# An antibody against a HicB antitoxin, side chain by side chain

We start with an antibody Fv that sits across a helix and a neighboring strand of its target, a type II toxin-antitoxin system HicB family antitoxin from Pleurocapsales.

Here is the target: MDSLKYKIVIQWSNEDNCFLVSLPDFADEQQWVTHGETYQEALENAIEVMDILVEIYQEKGKALPVANTLYNSVA

And our starting design: VH: EVKLLESGPGLVQPSQTLSLTCTVSGFSLTDYGVSWVRQPPGKGLEWIAAILSGGHKFYNSALKSRLSINRDTSKSQVFLKMNSLQTEDTAIYFCTRYSLRNAMDYWGPGTMVTVSS VL: DIQMTQSPPSLSASLGDKVTITCQASQDLHDLLAWYQQKPGKAPRQLIRYVDTLELGTPSRFSGSGSGRDFSFSISNVASEDIASYYCLQILNRPTFGAGTKLEIK

Modelled complex:
Amino acid sequence: MDSLKYKIVIQWSNEDNCFLVSLPDFADEQQWVTHGETYQEALENAIEVMDILVEIYQEKGKALPVANTLYNSVA
Amino acid sequence: EVKLLESGPGLVQPSQTLSLTCTVSGFSLTDYGVSWVRQPPGKGLEWIAAILSGGHKFYNSALKSRLSINRDTSKSQVFLKMNSLQTEDTAIYFCTRYSLRNAMDYWGPGTMVTVSS
Amino acid sequence: DIQMTQSPPSLSASLGDKVTITCQASQDLHDLLAWYQQKPGKAPRQLIRYVDTLELGTPSRFSGSGSGRDFSFSISNVASEDIASYYCLQILNRPTFGAGTKLEIK
């Protein structure tokens, strides 16, 4: 995979005292899939989880989620 | 050959702090994480803490306030501390090799911890 | 946190039977689910990862299936060495084991 264009959302959690990561393009209601103590760690972990999910989908012949690009409407 | 080995005090009194060590060989702690899982006698498995290859730590939500996980990568050791022990913390404690790619693919033999007066 | 409901808590089988154990998650796991066997007095052994991928050395009579929130583990041709407790594990976030299923041979 040359590059993935899925959304990554990184948000601070006071409850967990860390950054939580969600991957909104994957069709589910999961609020977060990984975490990190810094933005950099959270992003690195997010990419690892994303790569693993894509590999699993491909190995099982599941259709990957369609990546939503930047919002079309500028008006 | 991947191996993990738990060591700990065996018998501990209530309110004391548990200190467990997992010594690993056959892999680097910078390549794979380690997880701790406990099992009370006659009961199921309960995950309690993990430290990932990058050093990220996470804990069972119900136990988080009493737990601390750390490591020394140069000694191939992972440490678990649990404060304010209660008799309900009596269990076999296992350390496992852990990663998102491999789940918990290698397990130590476990060490029994008895919390009793 | 993700809840894992494993059933049945125990089952009794005859040699040669096929048995099935189920796990239901409170949310989609994206196939990040594994199955473990624990023989009496031993540490658990990982048998299956990613729902249906057999670990090296897992006999082919063991299988897994399912997707989303609903997963099954089956043993065909049950043998006496299969006497054990079996656990599912989700690894999408903070790992959670199912409550376990004890298999006995009658």

Numbering runs sequentially along each chain, and residues without a heavy-chain or light-chain label belong to the target. Along the helix, heavy-chain Leu100 and light-chain Leu32 cover hydrophobic Val49, Ile52 and Ile56, while heavy-chain Arg101 pairs with Glu55. On the strand, light-chain Leu92 meets Val33 and heavy-chain Phe58 meets His35.

Nothing here is measured in a lab: structures and outcomes are both computed predictions.

## Light-chain aspartate 31 to asparagine

With light-chain aspartate 31 changed to asparagine, the predicted interaction loses strength against the starting design, our current lead. The aspartate rests against Lys60 and forms a salt bridge with Lys62. Removing its charge may be the cost, but the variant cannot be placed reliably enough to tell.

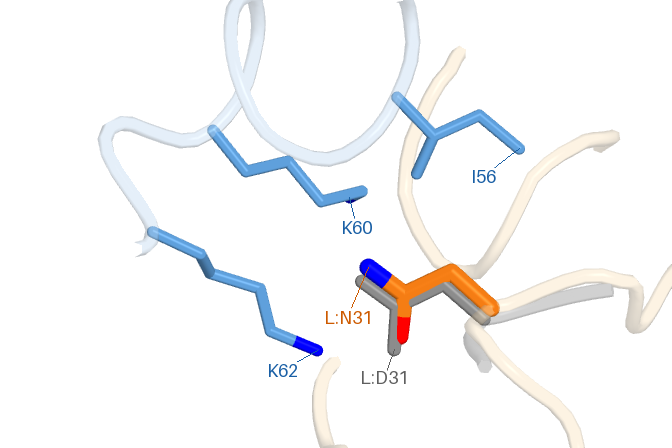
Light-chain aspartate 31 (old, gray) to asparagine (new, orange) is overlaid on the earlier pose beside target Ile56, Lys60 and Lys62 (blue). Here and below, any dashes link polar atoms that lie close in one sampled model; the text counts only contacts that most of the models share.

## Light-chain aspartate 31 to tryptophan

Changing light-chain aspartate 31 to tryptophan yields a binder predicted to grip far more firmly than the current lead. The salt bridge goes, but the ring lies against Ile56, Tyr57, Lys60 and Lys62. Lysines have long hydrocarbon stems, so broad packing probably repays the lost charge in a way asparagine cannot. We carry this replacement forward.

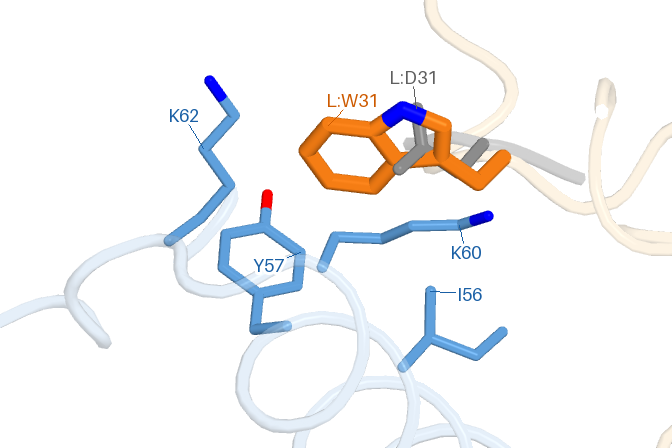
Light-chain aspartate 31 to tryptophan appears with target Ile56, Tyr57, Lys60 and Lys62.

## Heavy-chain arginine 101 to alanine, light-chain arginine 94 to threonine

This variant combines heavy-chain arginine 101 to alanine with light-chain arginine 94 to threonine, and the computed verdict is strongly destabilizing for binding. Alanine gives up the Glu55 salt bridge and only grazes Ile52. Threonine loses the packing on His35 and hardly reaches Trp32. Either loss could matter.

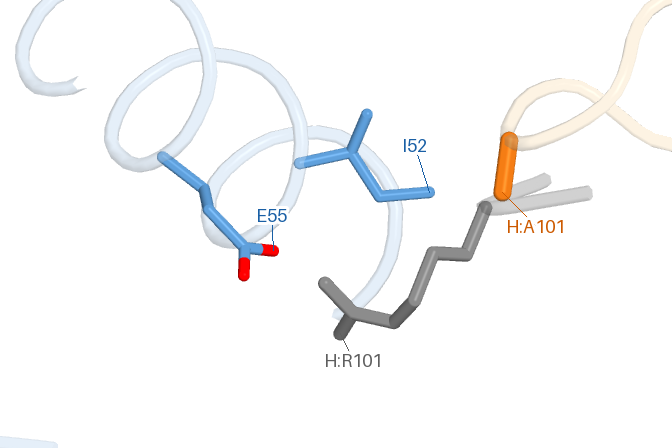
Heavy-chain arginine 101 to alanine appears with target Ile52 and Glu55.

## Heavy-chain phenylalanine 58 to histidine, light-chain tryptophan 31 to aspartate

Now set heavy-chain phenylalanine 58 to histidine, plus light-chain tryptophan 31 to aspartate, against the current lead: predicted binding is much weaker. Histidine adds a hydrogen bond to His35 but leaves Asn45, while aspartate trades the tryptophan's broad packing for a salt bridge with Lys60. Undoing our earlier gain probably explains at least part of the drop.

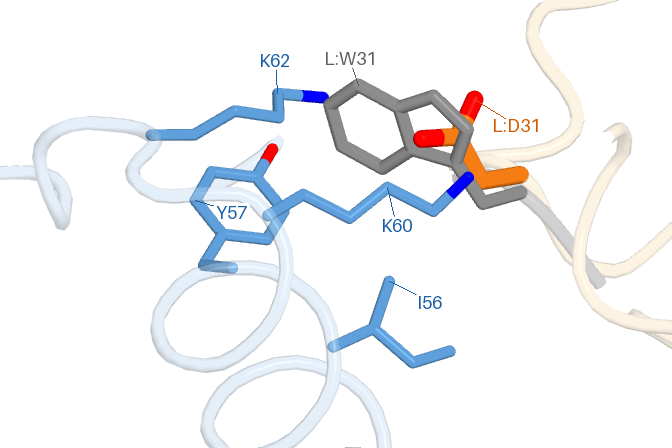
Light-chain tryptophan 31 to aspartate appears with target Ile56, Tyr57, Lys60 and Lys62.

## Heavy-chain arginine 101 to phenylalanine

When we change heavy-chain arginine 101 to phenylalanine, the modelled interaction loses a great deal of strength against the current lead. Arginine offers a stem to Ile52 and a charge to Glu55, and phenylalanine cannot supply that charge. This is a plausible cause, though the variant's placement is too uncertain to show its contacts.

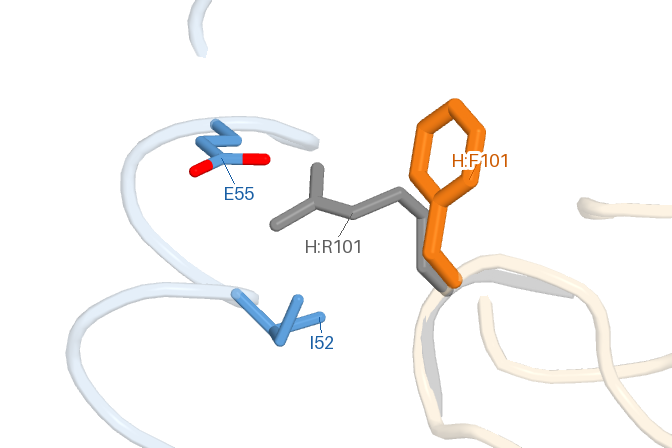
Heavy-chain arginine 101 to phenylalanine is overlaid on the earlier pose beside target Ile52 and Glu55.

## Heavy-chain phenylalanine 58 to methionine

Taking heavy-chain phenylalanine 58 to methionine gives a binder expected to hold less firmly than the current lead. The ring touches His35 and Asn45, whereas methionine keeps only His35, and heavy-chain His56 stops packing against Glu44. A flat, rigid side chain seems to fit better here.

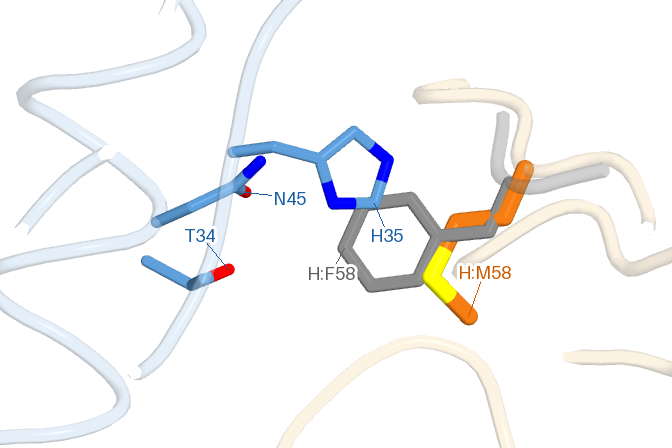
Heavy-chain phenylalanine 58 to methionine appears with target Thr34, His35 and Asn45.

## Light-chain tyrosine 50 to threonine

With light-chain tyrosine 50 changed to threonine, the predicted interaction gains strength over the current lead. Threonine keeps the Ile56 contact and the backbone hydrogen bond with Lys60, and adds further hydrogen bonding to that lysine. Glu59, which lay against the tyrosine, now pairs with heavy-chain Arg101, perhaps because the smaller residue makes room. We keep the threonine.

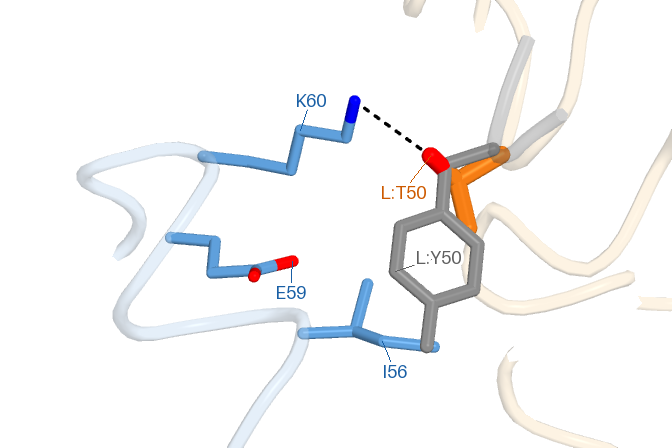
Light-chain tyrosine 50 to threonine appears with target Ile56, Glu59 and Lys60.

## Heavy-chain histidine 56 to leucine

Here the replacement is heavy-chain histidine 56 to leucine, and the prediction is that it sharply destabilizes binding. Histidine lies against Glu41 and Glu44, hydrogen bonding to the latter. Leucine merely touches Glu44, which suggests this acidic patch prefers a polar partner.

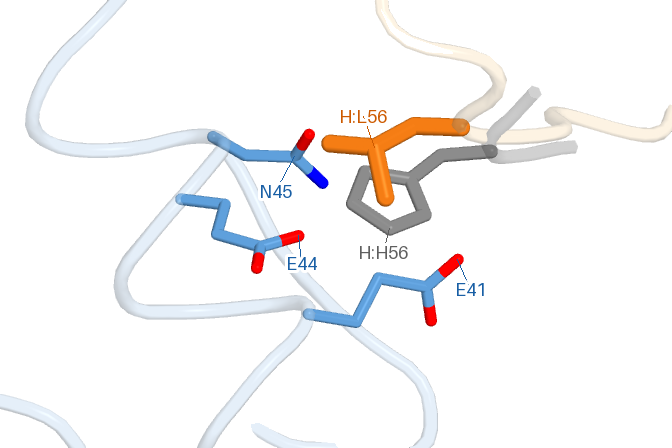
Heavy-chain histidine 56 to leucine appears with target Glu41, Glu44 and Asn45.

## Heavy-chain phenylalanine 58 to leucine, heavy-chain arginine 101 to glutamine

Compare heavy-chain phenylalanine 58 to leucine, plus heavy-chain arginine 101 to glutamine, with the current lead, and computed binding is far weaker. Leucine loses Asn45 and scarcely meets His35. Glutamine brushes Ile52 and Glu55, and the salt bridges to Glu55 and Glu59 are gone. We cannot divide the blame between them.

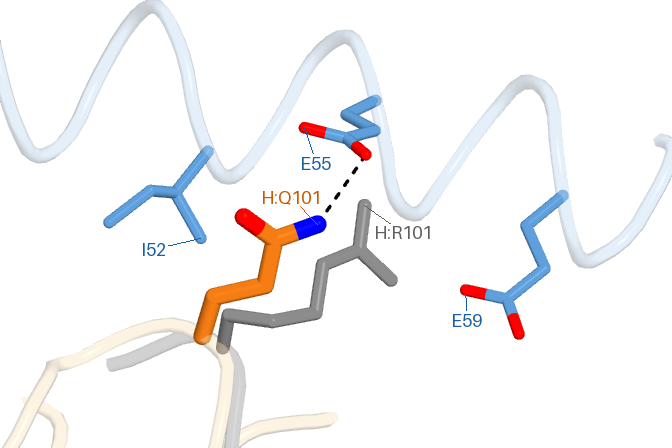
Heavy-chain arginine 101 to glutamine appears with target Ile52, Glu55 and Glu59.

## Heavy-chain phenylalanine 58 to proline, light-chain threonine 50 to tyrosine

Pair heavy-chain phenylalanine 58 to proline with light-chain threonine 50 to tyrosine, and the predicted interaction loses strength against the current lead. Proline leaves Asn45 and only skims His35. The returning tyrosine covers Glu59 again, and heavy-chain Arg101 loses its bridge there. That fits competition for Glu59, though both replacements may contribute.

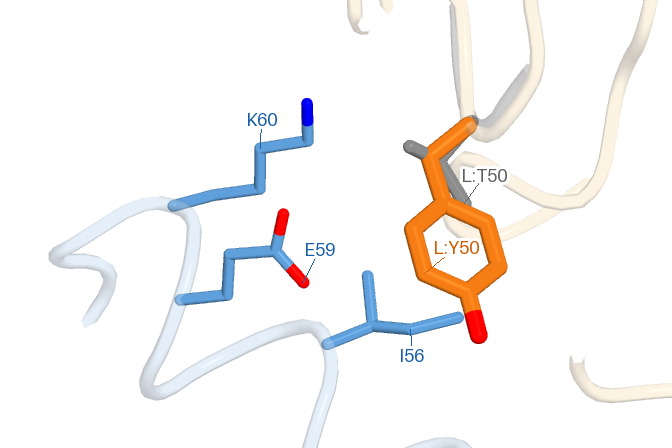
Light-chain threonine 50 to tyrosine appears with target Ile56, Glu59 and Lys60.

## Heavy-chain glycine 54 to lysine, light-chain asparagine 93 to aspartate

Together, heavy-chain glycine 54 to lysine and light-chain asparagine 93 to aspartate yield a binder predicted to grip more firmly than the current lead. Where glycine has no consistent contact, lysine reaches Glu48 and forms a salt bridge. Aspartate preserves asparagine's contacts with Val33, Thr34 and His35, while neighboring light-chain Arg94 gains a hydrogen bond to His35. Either replacement could be helping, and both go forward.

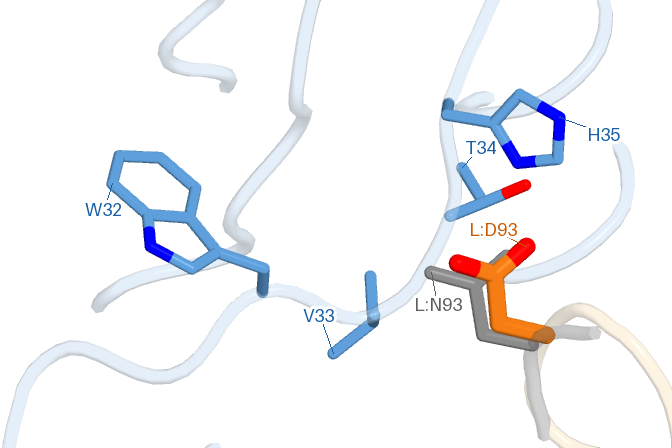
Light-chain asparagine 93 to aspartate appears with target Trp32, Val33, Thr34 and His35.

## Heavy-chain leucine 100 to tyrosine

For heavy-chain leucine 100 to tyrosine, the computed verdict is roughly neutral for binding. Both side chains rest on Val49 and Ile52, so the ring apparently does the same hydrophobic job. We stay with leucine.

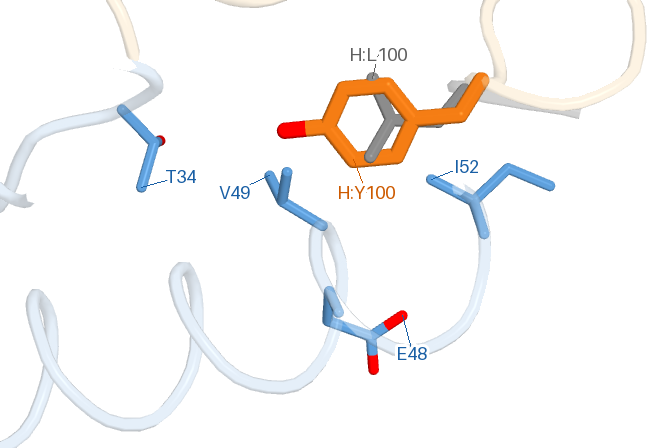
Heavy-chain leucine 100 to tyrosine appears with target Thr34, Glu48, Val49 and Ile52.

## Light-chain leucine 92 to aspartate

Next, light-chain leucine 92 to aspartate versus the current lead: much weaker predicted binding. Leucine sits against Val33, but aspartate makes only glancing contact with Gln31, Val33 and Thr34, and light-chain Leu32 loses Ile56. A charge is probably costly to bury against this nonpolar spot.

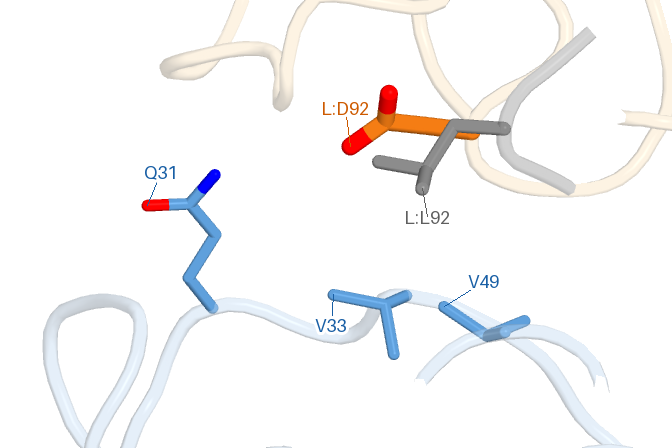
Light-chain leucine 92 to aspartate appears with target Gln31, Val33 and Val49.

## Heavy-chain leucine 100 to tryptophan

With heavy-chain leucine 100 changed to tryptophan, the modelled interaction keeps about the strength of the current lead. Tryptophan retains Val49 and Ile52 and adds Asn45 and Glu48, but heavy-chain Lys54 loses its Glu48 salt bridge. The effects may cancel, and leucine stays.

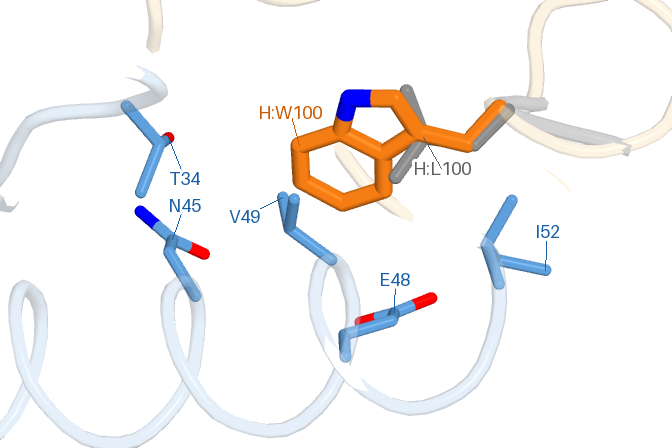
Heavy-chain leucine 100 to tryptophan appears with target Asn45, Glu48, Val49 and Ile52.

## Light-chain leucine 32 to isoleucine

Changing light-chain leucine 32 to isoleucine gives a binder expected to hold about as firmly as the current lead. These similarly hydrophobic isomers both touch Ile56, so the branching seems to matter little. We keep leucine.

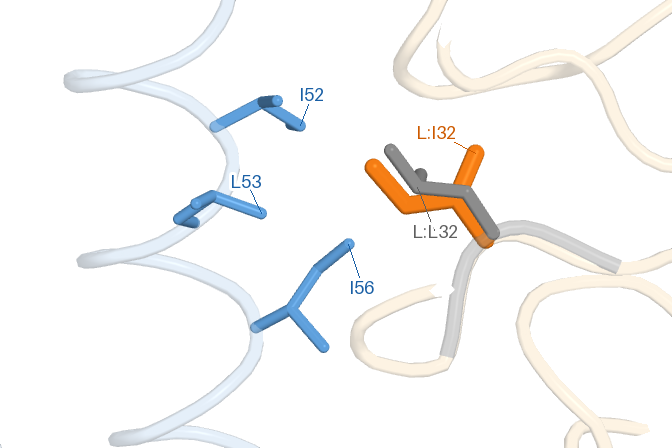
Light-chain leucine 32 to isoleucine appears with target Ile52, Leu53 and Ile56.

## Heavy-chain lysine 54 to arginine

This variant takes heavy-chain lysine 54 to arginine, and the predicted effect on binding is essentially neutral. The packing and salt bridge move from Glu48 to Glu44, apparently an even trade between acidic partners. Lysine remains.

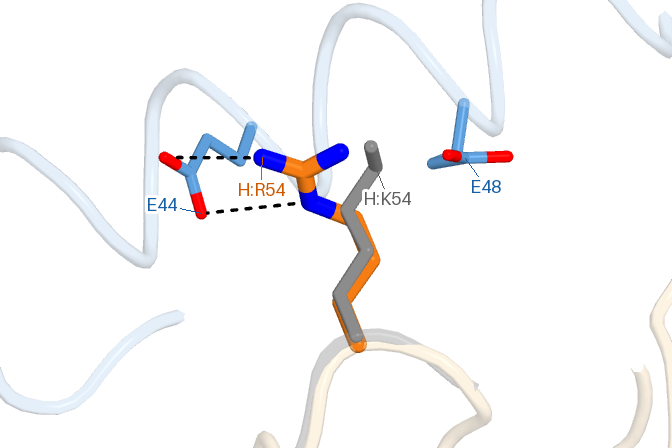
Heavy-chain lysine 54 to arginine appears with target Glu44 and Glu48.

## Light-chain leucine 92 to valine, light-chain aspartate 93 to glutamate

Put light-chain leucine 92 to valine, plus light-chain aspartate 93 to glutamate, against the current lead, and predicted binding is weaker. Valine still meets Val33, and glutamate keeps aspartate's contacts while adding packing on His35 and a hydrogen bond to the Thr34 backbone. Light-chain Arg94 exchanges its His35 hydrogen bond for a salt bridge with Asp16. These contacts do not readily explain the decline.

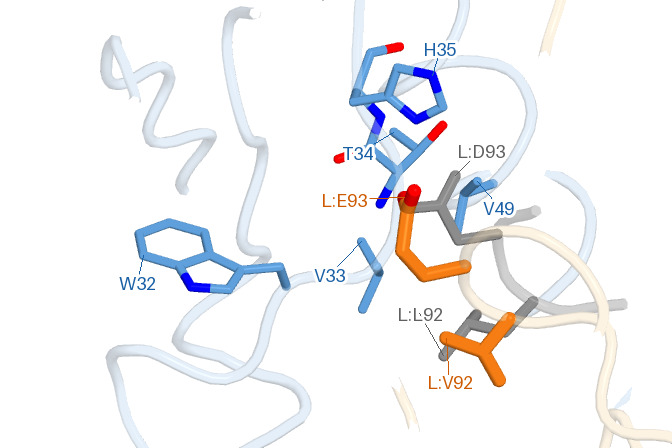
Light-chain leucine 92 to valine and light-chain aspartate 93 to glutamate appear with target Trp32, Val33, Thr34, His35 and Val49.

## What this target wants

Our best design carries heavy-chain glycine 54 to lysine and, in the light chain, aspartate 31 to tryptophan, tyrosine 50 to threonine and asparagine 93 to aspartate. It is predicted to bind far better than the start, with a confidently modelled interface.

Here is its sequence: VH: EVKLLESGPGLVQPSQTLSLTCTVSGFSLTDYGVSWVRQPPGKGLEWIAAILSKGHKFYNSALKSRLSINRDTSKSQVFLKMNSLQTEDTAIYFCTRYSLRNAMDYWGPGTMVTVSS VL: DIQMTQSPPSLSASLGDKVTITCQASQDLHWLLAWYQQKPGKAPRQLIRTVDTLELGTPSRFSGSGSGRDFSFSISNVASEDIASYYCLQILDRPTFGAGTKLEIK

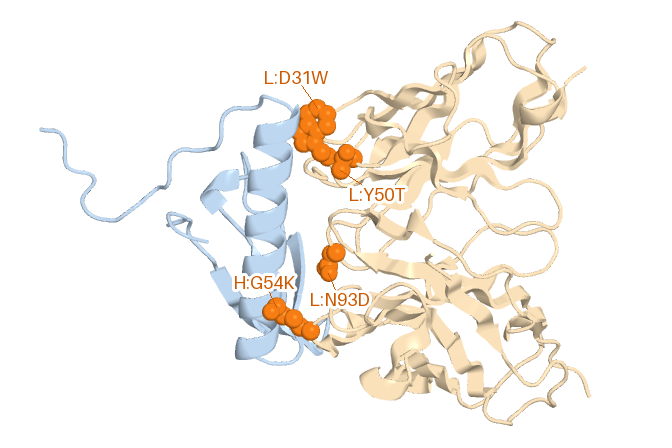
The whole final complex shows the target in pale blue, the binder in pale orange and the side chains that differ from the start as orange spheres.

Along the helix's acidic side, the predictions favor positive or polar partners: heavy-chain Arg101 for Glu55 and Glu59, heavy-chain His56 for Glu41 and Glu44, and probably lysine or arginine at heavy-chain position 54. Near the helix's end, they favor the broad ring of light-chain Trp31 over Ile56, Lys60 and Lys62, with small, hydrogen-bonding light-chain Thr50 nearby.

On the strand, they favor aromatic heavy-chain Phe58 against His35 and hydrophobic light-chain Leu92 against Val33. Light-chain Asp93 fits there too, though its own contribution is never isolated. Heavy-chain position 100 accepts larger rings and light-chain position 32 accepts isoleucine, without predicted gain.

The predictions argue against removing the charge at heavy-chain position 101, making heavy-chain position 56 nonpolar, giving up heavy-chain Phe58, or placing an acid at light-chain position 92.